Mutating a nanobody against a DUF6504 protein

The target was a DUF6504 domain-containing protein from Micrococcaceae, possibly just one domain of it. The site lay across several strands and their adjoining loops, where hydrophobic side chains sat among charged ones.

Here is the target sequence: MSVDPSAHPAAATVWTTPAGAPERLVWCGRRFVVVAKPIAWMDRTSWWESPVRVAAGQAAQVVERPMWQVTAKALDNAELLIFDLAVSSGDQWPITAVYD

And here is the starting binder, a nanobody of 117 residues: QVQLAESGGGLVQPGGSLRLSCSASGGSSDFLLMGWYRQAPGKQRELVASIDDMGGVTTNYADSVKGRFTISRDNVEKRVYLEMNNLKPEDTAVYYCNALWNYDEYWGQGTQVTVSS

All the structures and outcomes that follow came from computation, so every statement about binding is a prediction and none is a measurement. Numbering runs sequentially along each chain, without an antibody scheme.

At the outset, the binder's CDR1 and CDR2 loops lay around target Arg24, Arg31 and Leu75, while CDR3 ran along target Val33 through Pro38. Binder Tyr37, in the framework, hydrogen-bonded to target Lys73. Each variant was built on the best design so far, which we'll call the working design, and compared with it.

The first variant combined Thr59Phe in CDR2 with Leu100Tyr and Tyr103Gln in CDR3, and it ranked far worse. Binder Thr59 had only grazed target Arg31, but Leu100 had rested on target Val33 and Val35, and Tyr103 had lain among target Pro22, Val34, Ala36, Lys37 and Pro38. The variant could not be placed reliably, so its contacts were unknown.

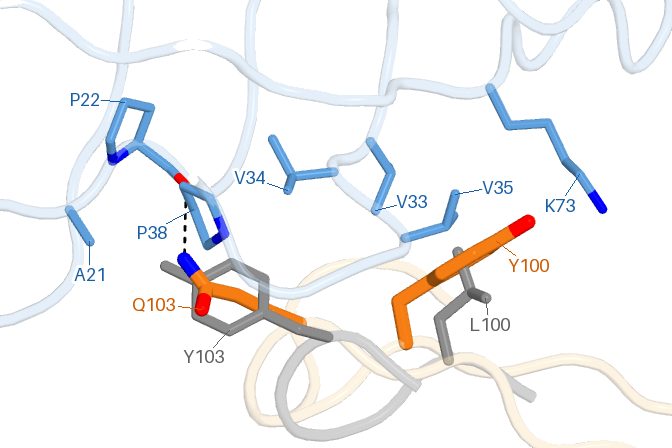
Tyr103Gln and Leu100Tyr near target Pro22, Val33, Val35 and Pro38, with old side chains in gray, new ones in orange and target residues in blue. Dashes in these pictures mark polar contacts in a single prediction; the description keeps to bonds found in a majority of the models.

With Tyr103Glu and Glu105Lys, both in CDR3, computed binding went down sharply. The mutations removed the aromatic ring at 103 and reversed the charge of Glu105, which had formed a salt bridge with target Lys73. Lost packing and charge repulsion were both plausible causes, but no trustworthy model of the complex emerged.

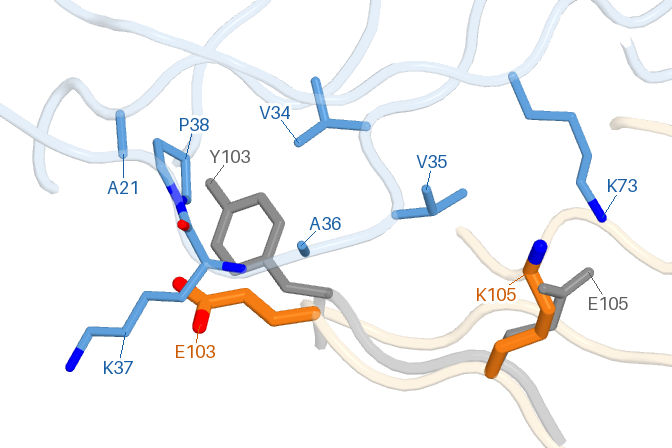
Tyr103Glu and Glu105Lys, laid onto the earlier design's pose, near target Val34, Pro38 and Lys73.

Leu100Tyr, Asp104Ile and Glu105Asp together made a far poorer predicted binder. Asp104 had had no steady partner on the target. The other mutations enlarged the side chain on target Val33 and Val35 and shortened the acid that had reached target Lys73. Again the pose was uncertain, and no single mutation could be blamed.

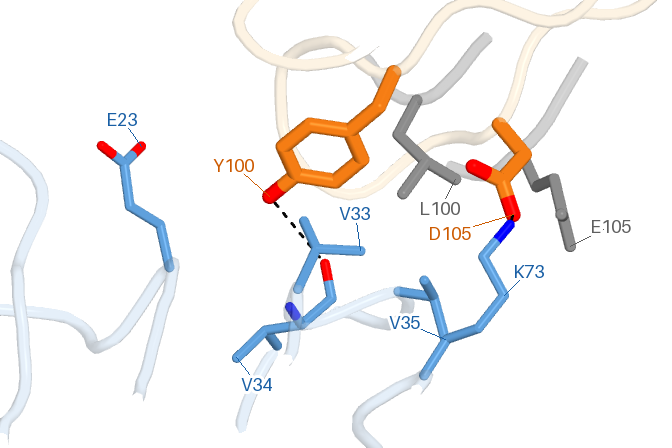
Leu100Tyr and Glu105Asp beside target Val33, Val35 and Lys73.

Next came Thr58Asn in CDR2 and Tyr103Phe in CDR3, and this variant ranked better. Asn58 leaned on target Arg31, as threonine had. Phe103 gave up tyrosine's hydrogen bond to the backbone of target Pro22, but kept the surrounding packing, added target Thr17 and Glu23, and made a backbone-to-backbone hydrogen bond with target Ala36. Elsewhere, binder Asp53 gained a salt bridge to target Arg24, and binder Leu32 left target Val33. The ring may have settled more comfortably without its hydroxyl, though neither mutation was tested alone. Both entered the working design.

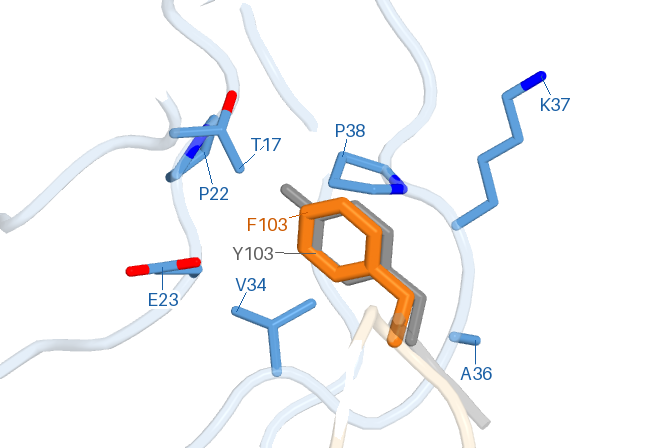
Tyr103Phe among target Thr17, Pro22, Glu23, Val34, Ala36 and Pro38.

Leu33Val, alone in CDR1, was predicted to bind far better. Leucine had touched target Leu75, and valine kept that contact while also reaching the target's own Val33. The salt bridge from binder Asp53 to target Arg24 disappeared. The shorter, beta-branched side chain presumably fitted this hydrophobic patch more snugly, although the contacts only partly explained so large a gain. The mutation was carried forward.

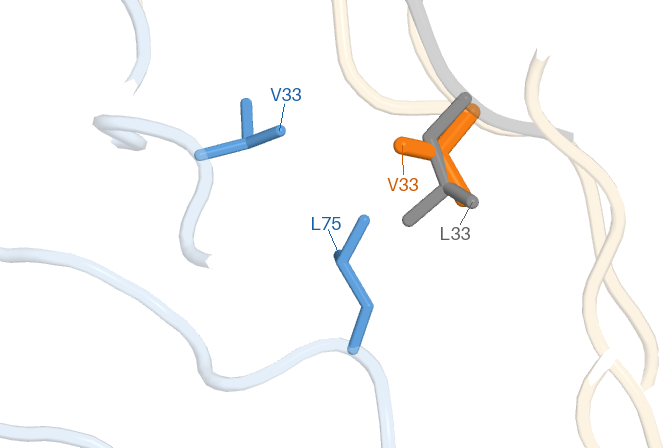
Binder mutation Leu33Val beside target Val33 and Leu75.

With Ser50Asn and Met54Trp in CDR2 and Asp104Asn in CDR3, computed binding went up. Asn50 kept serine's hydrogen bond to the backbone of target Leu75, and position 104 still only brushed target Val35. At 54, methionine had been resting on target Arg24 alone, whereas the broad tryptophan ring spread over target Trp15, Arg24, Leu25, Val26, Arg31, Phe32 and Leu75. Binder Leu47 also picked up target Ala78, while binder Val33 and Phe103 lost target Val33 and Lys37, respectively. It is tempting to credit the tryptophan, but the three mutations came together, and all joined the working design.

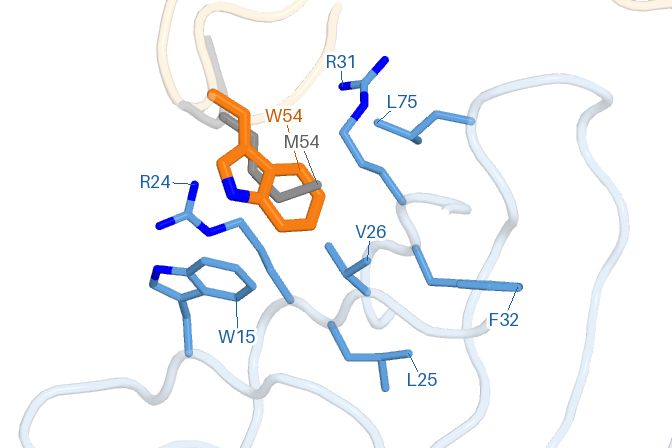
Met54Trp among target Trp15, Arg24, Val26, Arg31 and Leu75.

Leu100Trp with Phe103Tyr ranked far worse. Trp100 stayed on target Val33 and Val35 and extended to Lys73, while Tyr103 regained the hydrogen bond to target Pro22 and lost the one to Ala36. In the framework, binder Tyr37 let go of target Lys73 and Ala78, and binder Leu47 left target Asn77. The bulkier CDR3 may have pushed the framework away.

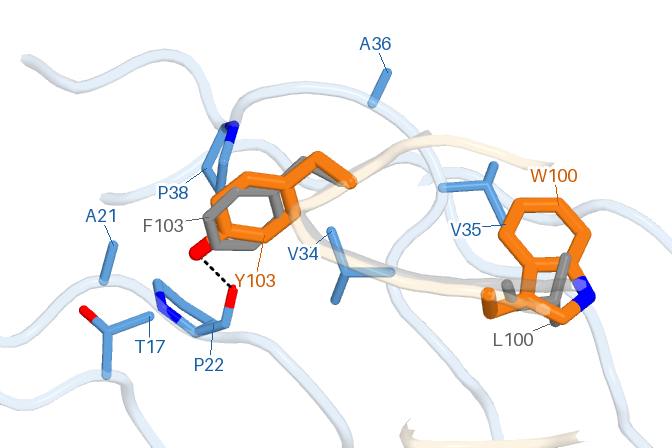
Phe103Tyr and Leu100Trp near target Thr17, Pro22, Val35 and Ala36.

The combination of Asn58Asp, Leu100Arg and Phe103Tyr was predicted to bind far worse. Asp58 gained a salt bridge with target Arg31, and Arg100 a hydrogen bond to the backbone of target Val35. However, the arginine also brought positive charge close to target Lys73, Tyr103 again lacked the bond to target Ala36, and the same framework contacts vanished. The new polar bonds apparently could not cover those costs.

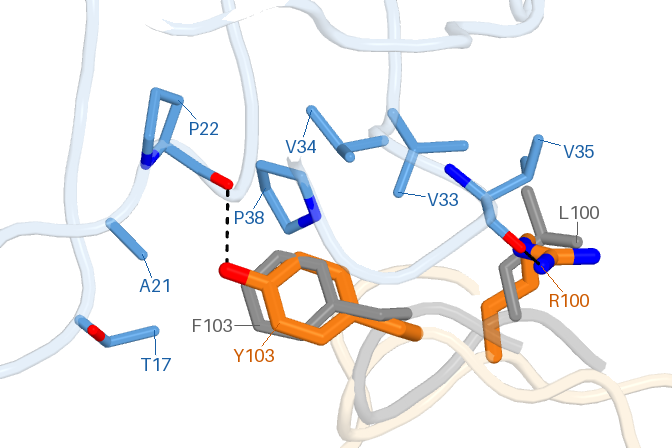
Phe103Tyr and Leu100Arg near target Pro22, Val33, Val35 and Pro38.

Trp54Glu and Asn58Glu left computed binding about the same, so the working design stood. Glu54 traded the ring's broad packing for a salt bridge with target Arg24, which binder Asp53 also engaged, and Glu58 stayed against target Arg31. Beside these arginines, charge pairing may have made up for the lost surface.

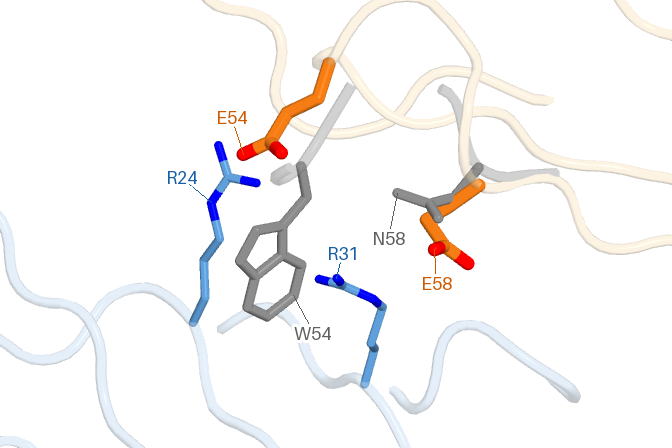
Trp54Glu and Asn58Glu beside target Arg24 and Arg31, with the old binder laid onto the new pose.

Asn58His ranked level with the working design and was not kept. Histidine lay against target Arg31, as asparagine had, and added a hydrogen bond to it. Binder Trp54 gained a backbone hydrogen bond to that arginine but lost target Leu25, Phe32 and Leu75, so gains and losses may have cancelled.

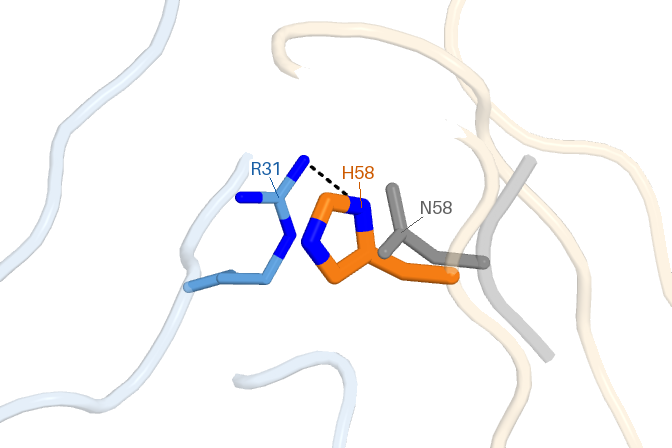
Asn58His beside target Arg31.

Phe103Lys gave a poorer predicted binder. Lysine preserved the backbone hydrogen bond with target Ala36 and still touched target Glu23, Val34 and Pro38, but its packing against target Thr17, Ala21, Pro22 and Ala36 was gone. This single mutation suggested that the ring itself mattered, filling a space that a flexible, charged chain could not.

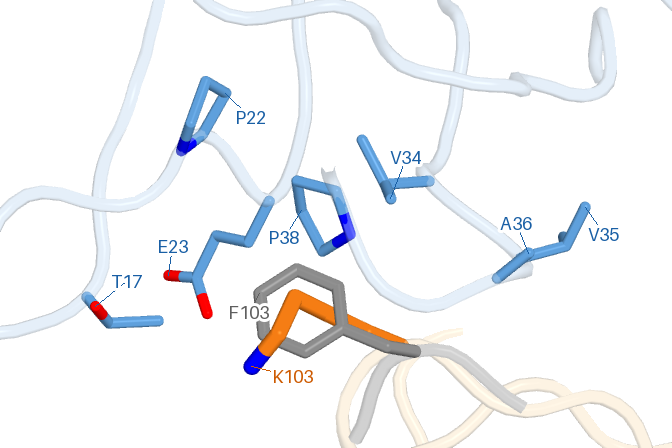
Phe103Lys among target Thr17, Pro22, Glu23, Val34, Ala36 and Pro38.

Leu32Met and Val33Pro in CDR1, together with Asn58Ala, made little difference to the ranking and were set aside. Met32 lost leucine's hold on target Glu23 and Arg24, Pro33 only skimmed target Val33 and Leu75, and Ala58 hardly reached target Arg31. The contacts did not explain why this cost so little, especially given the earlier gain at binder position 33.

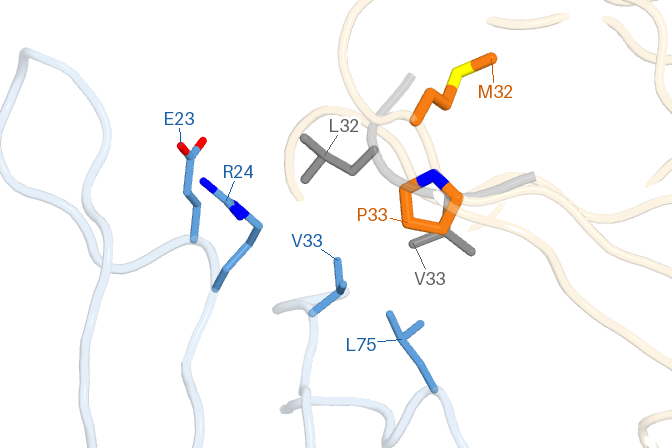
Binder mutations Leu32Met and Val33Pro near target Glu23, Arg24, Val33 and Leu75.

Trp54Leu was predicted to bind about as well as the working design, which kept its tryptophan. Leucine touched only target Arg24, and binder Leu32 lost its contact with that residue. Notice how much packing disappeared without consequence: the tryptophan's wide footprint probably overstated its contribution.

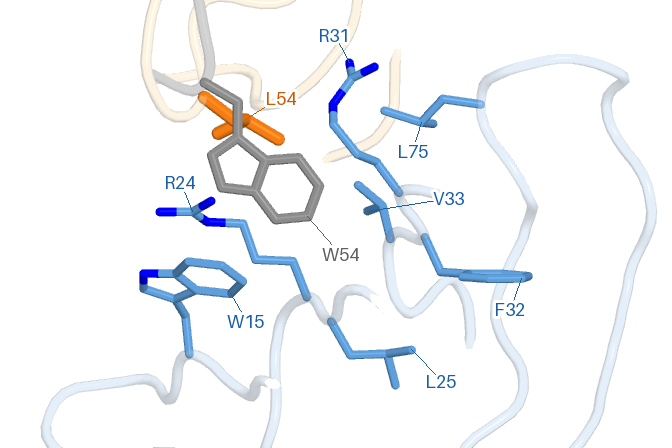
Trp54Leu near target Trp15, Arg24, Arg31 and Leu75.

When Asp52Ser in CDR2 was paired with Leu100Arg, computed binding fell steeply. Serine could not replace the salt bridge from Asp52 to target Arg31, and arginine put a charge where leucine had covered target Val33 and Val35. Either could have hurt, and modelling produced no dependable arrangement to examine.

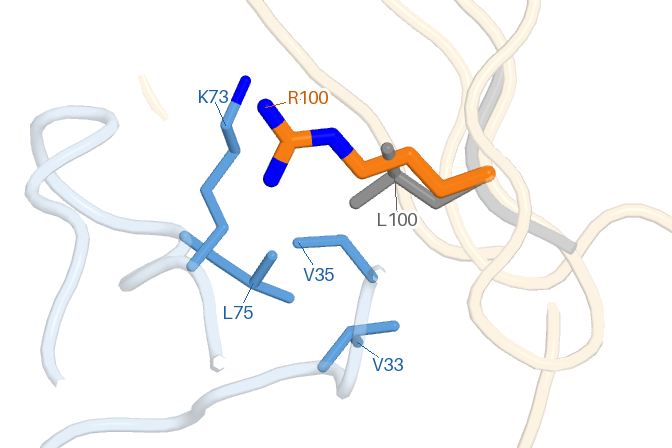
Leu100Arg, laid onto the earlier design's pose, near target Val33, Val35, Lys73 and Leu75.

Leu100Ser by itself ranked worse. Serine still touched target Val33 but no longer reached Val35. New contacts elsewhere, including a hydrogen bond from binder Asn98 to target Lys73, did not compensate. A small polar side chain probably covered too little of these hydrophobic valines.

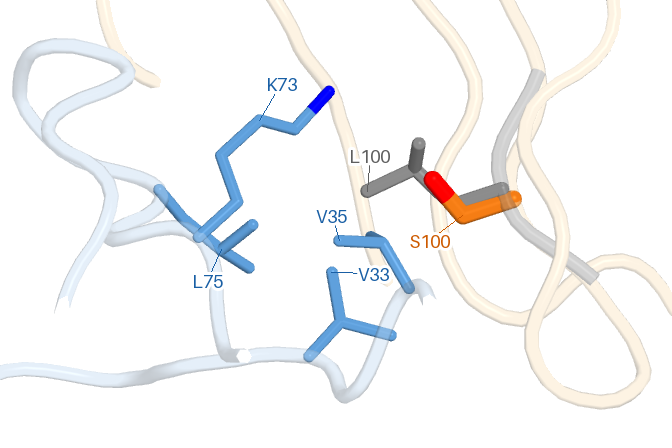
Leu100Ser beside target Val33, Val35 and Lys73.

Leu100Pro with Asn104His left computed binding essentially unchanged, and neither was adopted. Like leucine, proline lay on both target Val33 and Val35, while His104 remained at the fringe of target Val35. Binder Leu32 lost its packing, and binder Asn98 bonded to target Lys73. A compact, nonpolar side chain seemed sufficient at position 100.

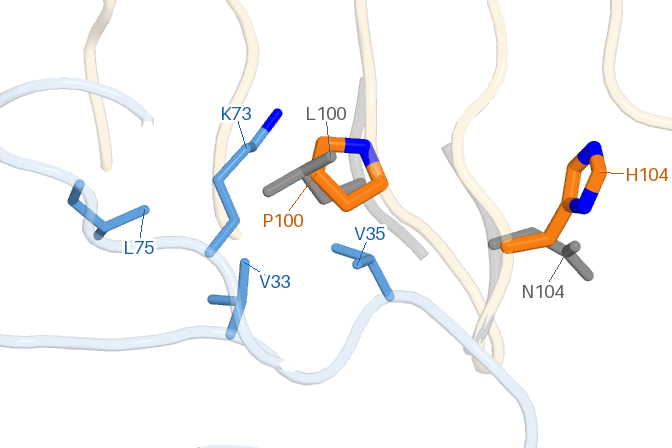
Leu100Pro and Asn104His near target Val33, Val35 and Lys73.

Trp54Phe ranked about the same, and tryptophan stayed. The smaller ring kept target Arg24, Arg31 and Leu75 and added target Val33, while giving up the rest of the tryptophan's footprint. This added to the evidence that position 54 was tolerant.

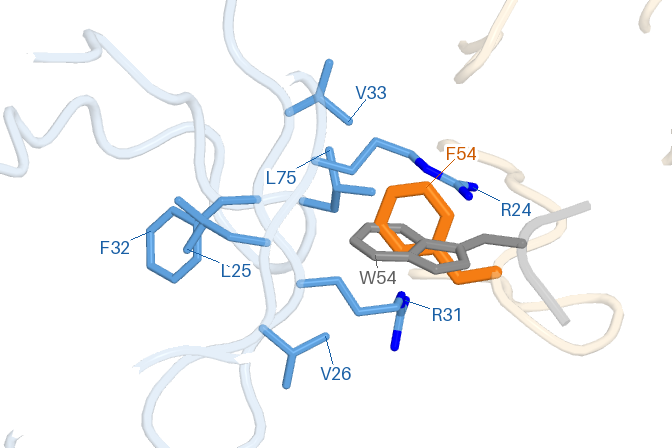
Trp54Phe among target Arg24, Arg31, Val33 and Leu75.

Leu100Tyr, this time alone, was predicted to bind worse. Tyrosine kept target Val33 and Val35 and made a hydrogen bond to target Lys73. But binder Tyr37 lost its own bond to that lysine, and binder Leu47 lost target Ala78. The Tyr37 bond had also broken in the modelled complexes carrying tryptophan or arginine here, which suggested that large side chains at 100 disturbed the framework's grip.

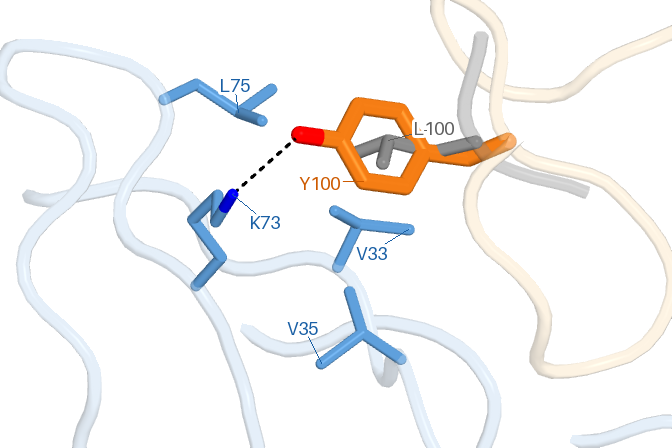
Leu100Tyr beside target Val33, Val35, Lys73 and Leu75.

Glu105Gln gave a comparable predicted binder and was not carried forward. The salt bridge with target Lys73 became a hydrogen bond, and glutamine also rested on target Val35. A neutral partner of the same length apparently served as well as the acid.

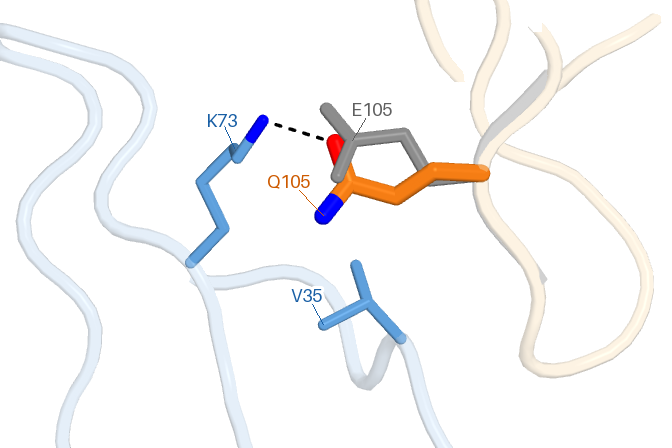
Glu105Gln beside target Val35 and Lys73.

The best design overall therefore carried Leu33Val, Ser50Asn, Met54Trp, Thr58Asn, Tyr103Phe and Asp104Asn. It ranked far better than the starting nanobody, and its interface was predicted with confidence.

Here is its sequence: QVQLAESGGGLVQPGGSLRLSCSASGGSSDFLVMGWYRQAPGKQRELVANIDDWGGVNTNYADSVKGRFTISRDNVEKRVYLEMNNLKPEDTAVYYCNALWNFNEYWGQGTQVTVSS

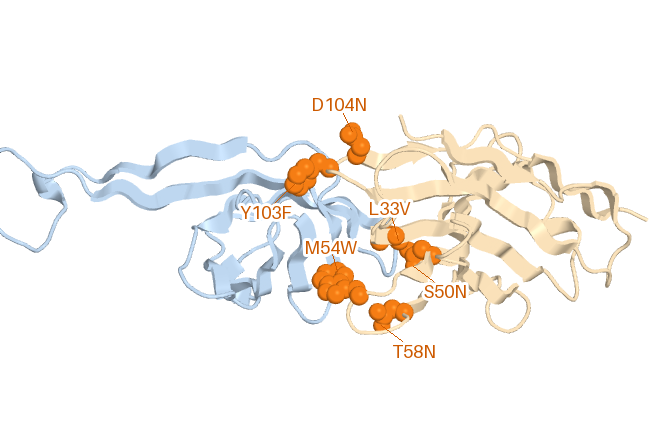
The whole final complex, with the target in pale blue, the binder in pale orange and the side chains that differ from the start as orange spheres.

So what did this target want from a binder? Above all, the predictions favored hydrophobic side chains of fitting size. At binder position 33, valine against target Leu75 far outranked leucine. At 100, the predictions favored a compact nonpolar residue across target Val33 and Val35, with leucine retained and proline tolerated. At 103, they favored phenylalanine, lying between target Pro22 and Pro38 with its backbone bonded to target Ala36.

Around that core, the favored design had an acid at 52 facing target Arg31, and Asn50 and Asn60 bonded to the backbone of target Leu75, though none of these was tested alone. Target Lys73 was held by binder Tyr37 and by glutamate or glutamine at 105. Binder positions 54 and 58 accepted quite varied chemistry.

The predictions argued against bulky, positively charged or small polar residues at 100, and against giving up the ring at 103. They also disfavored variants that gained a new bond while pulling binder Tyr37 away from target Lys73.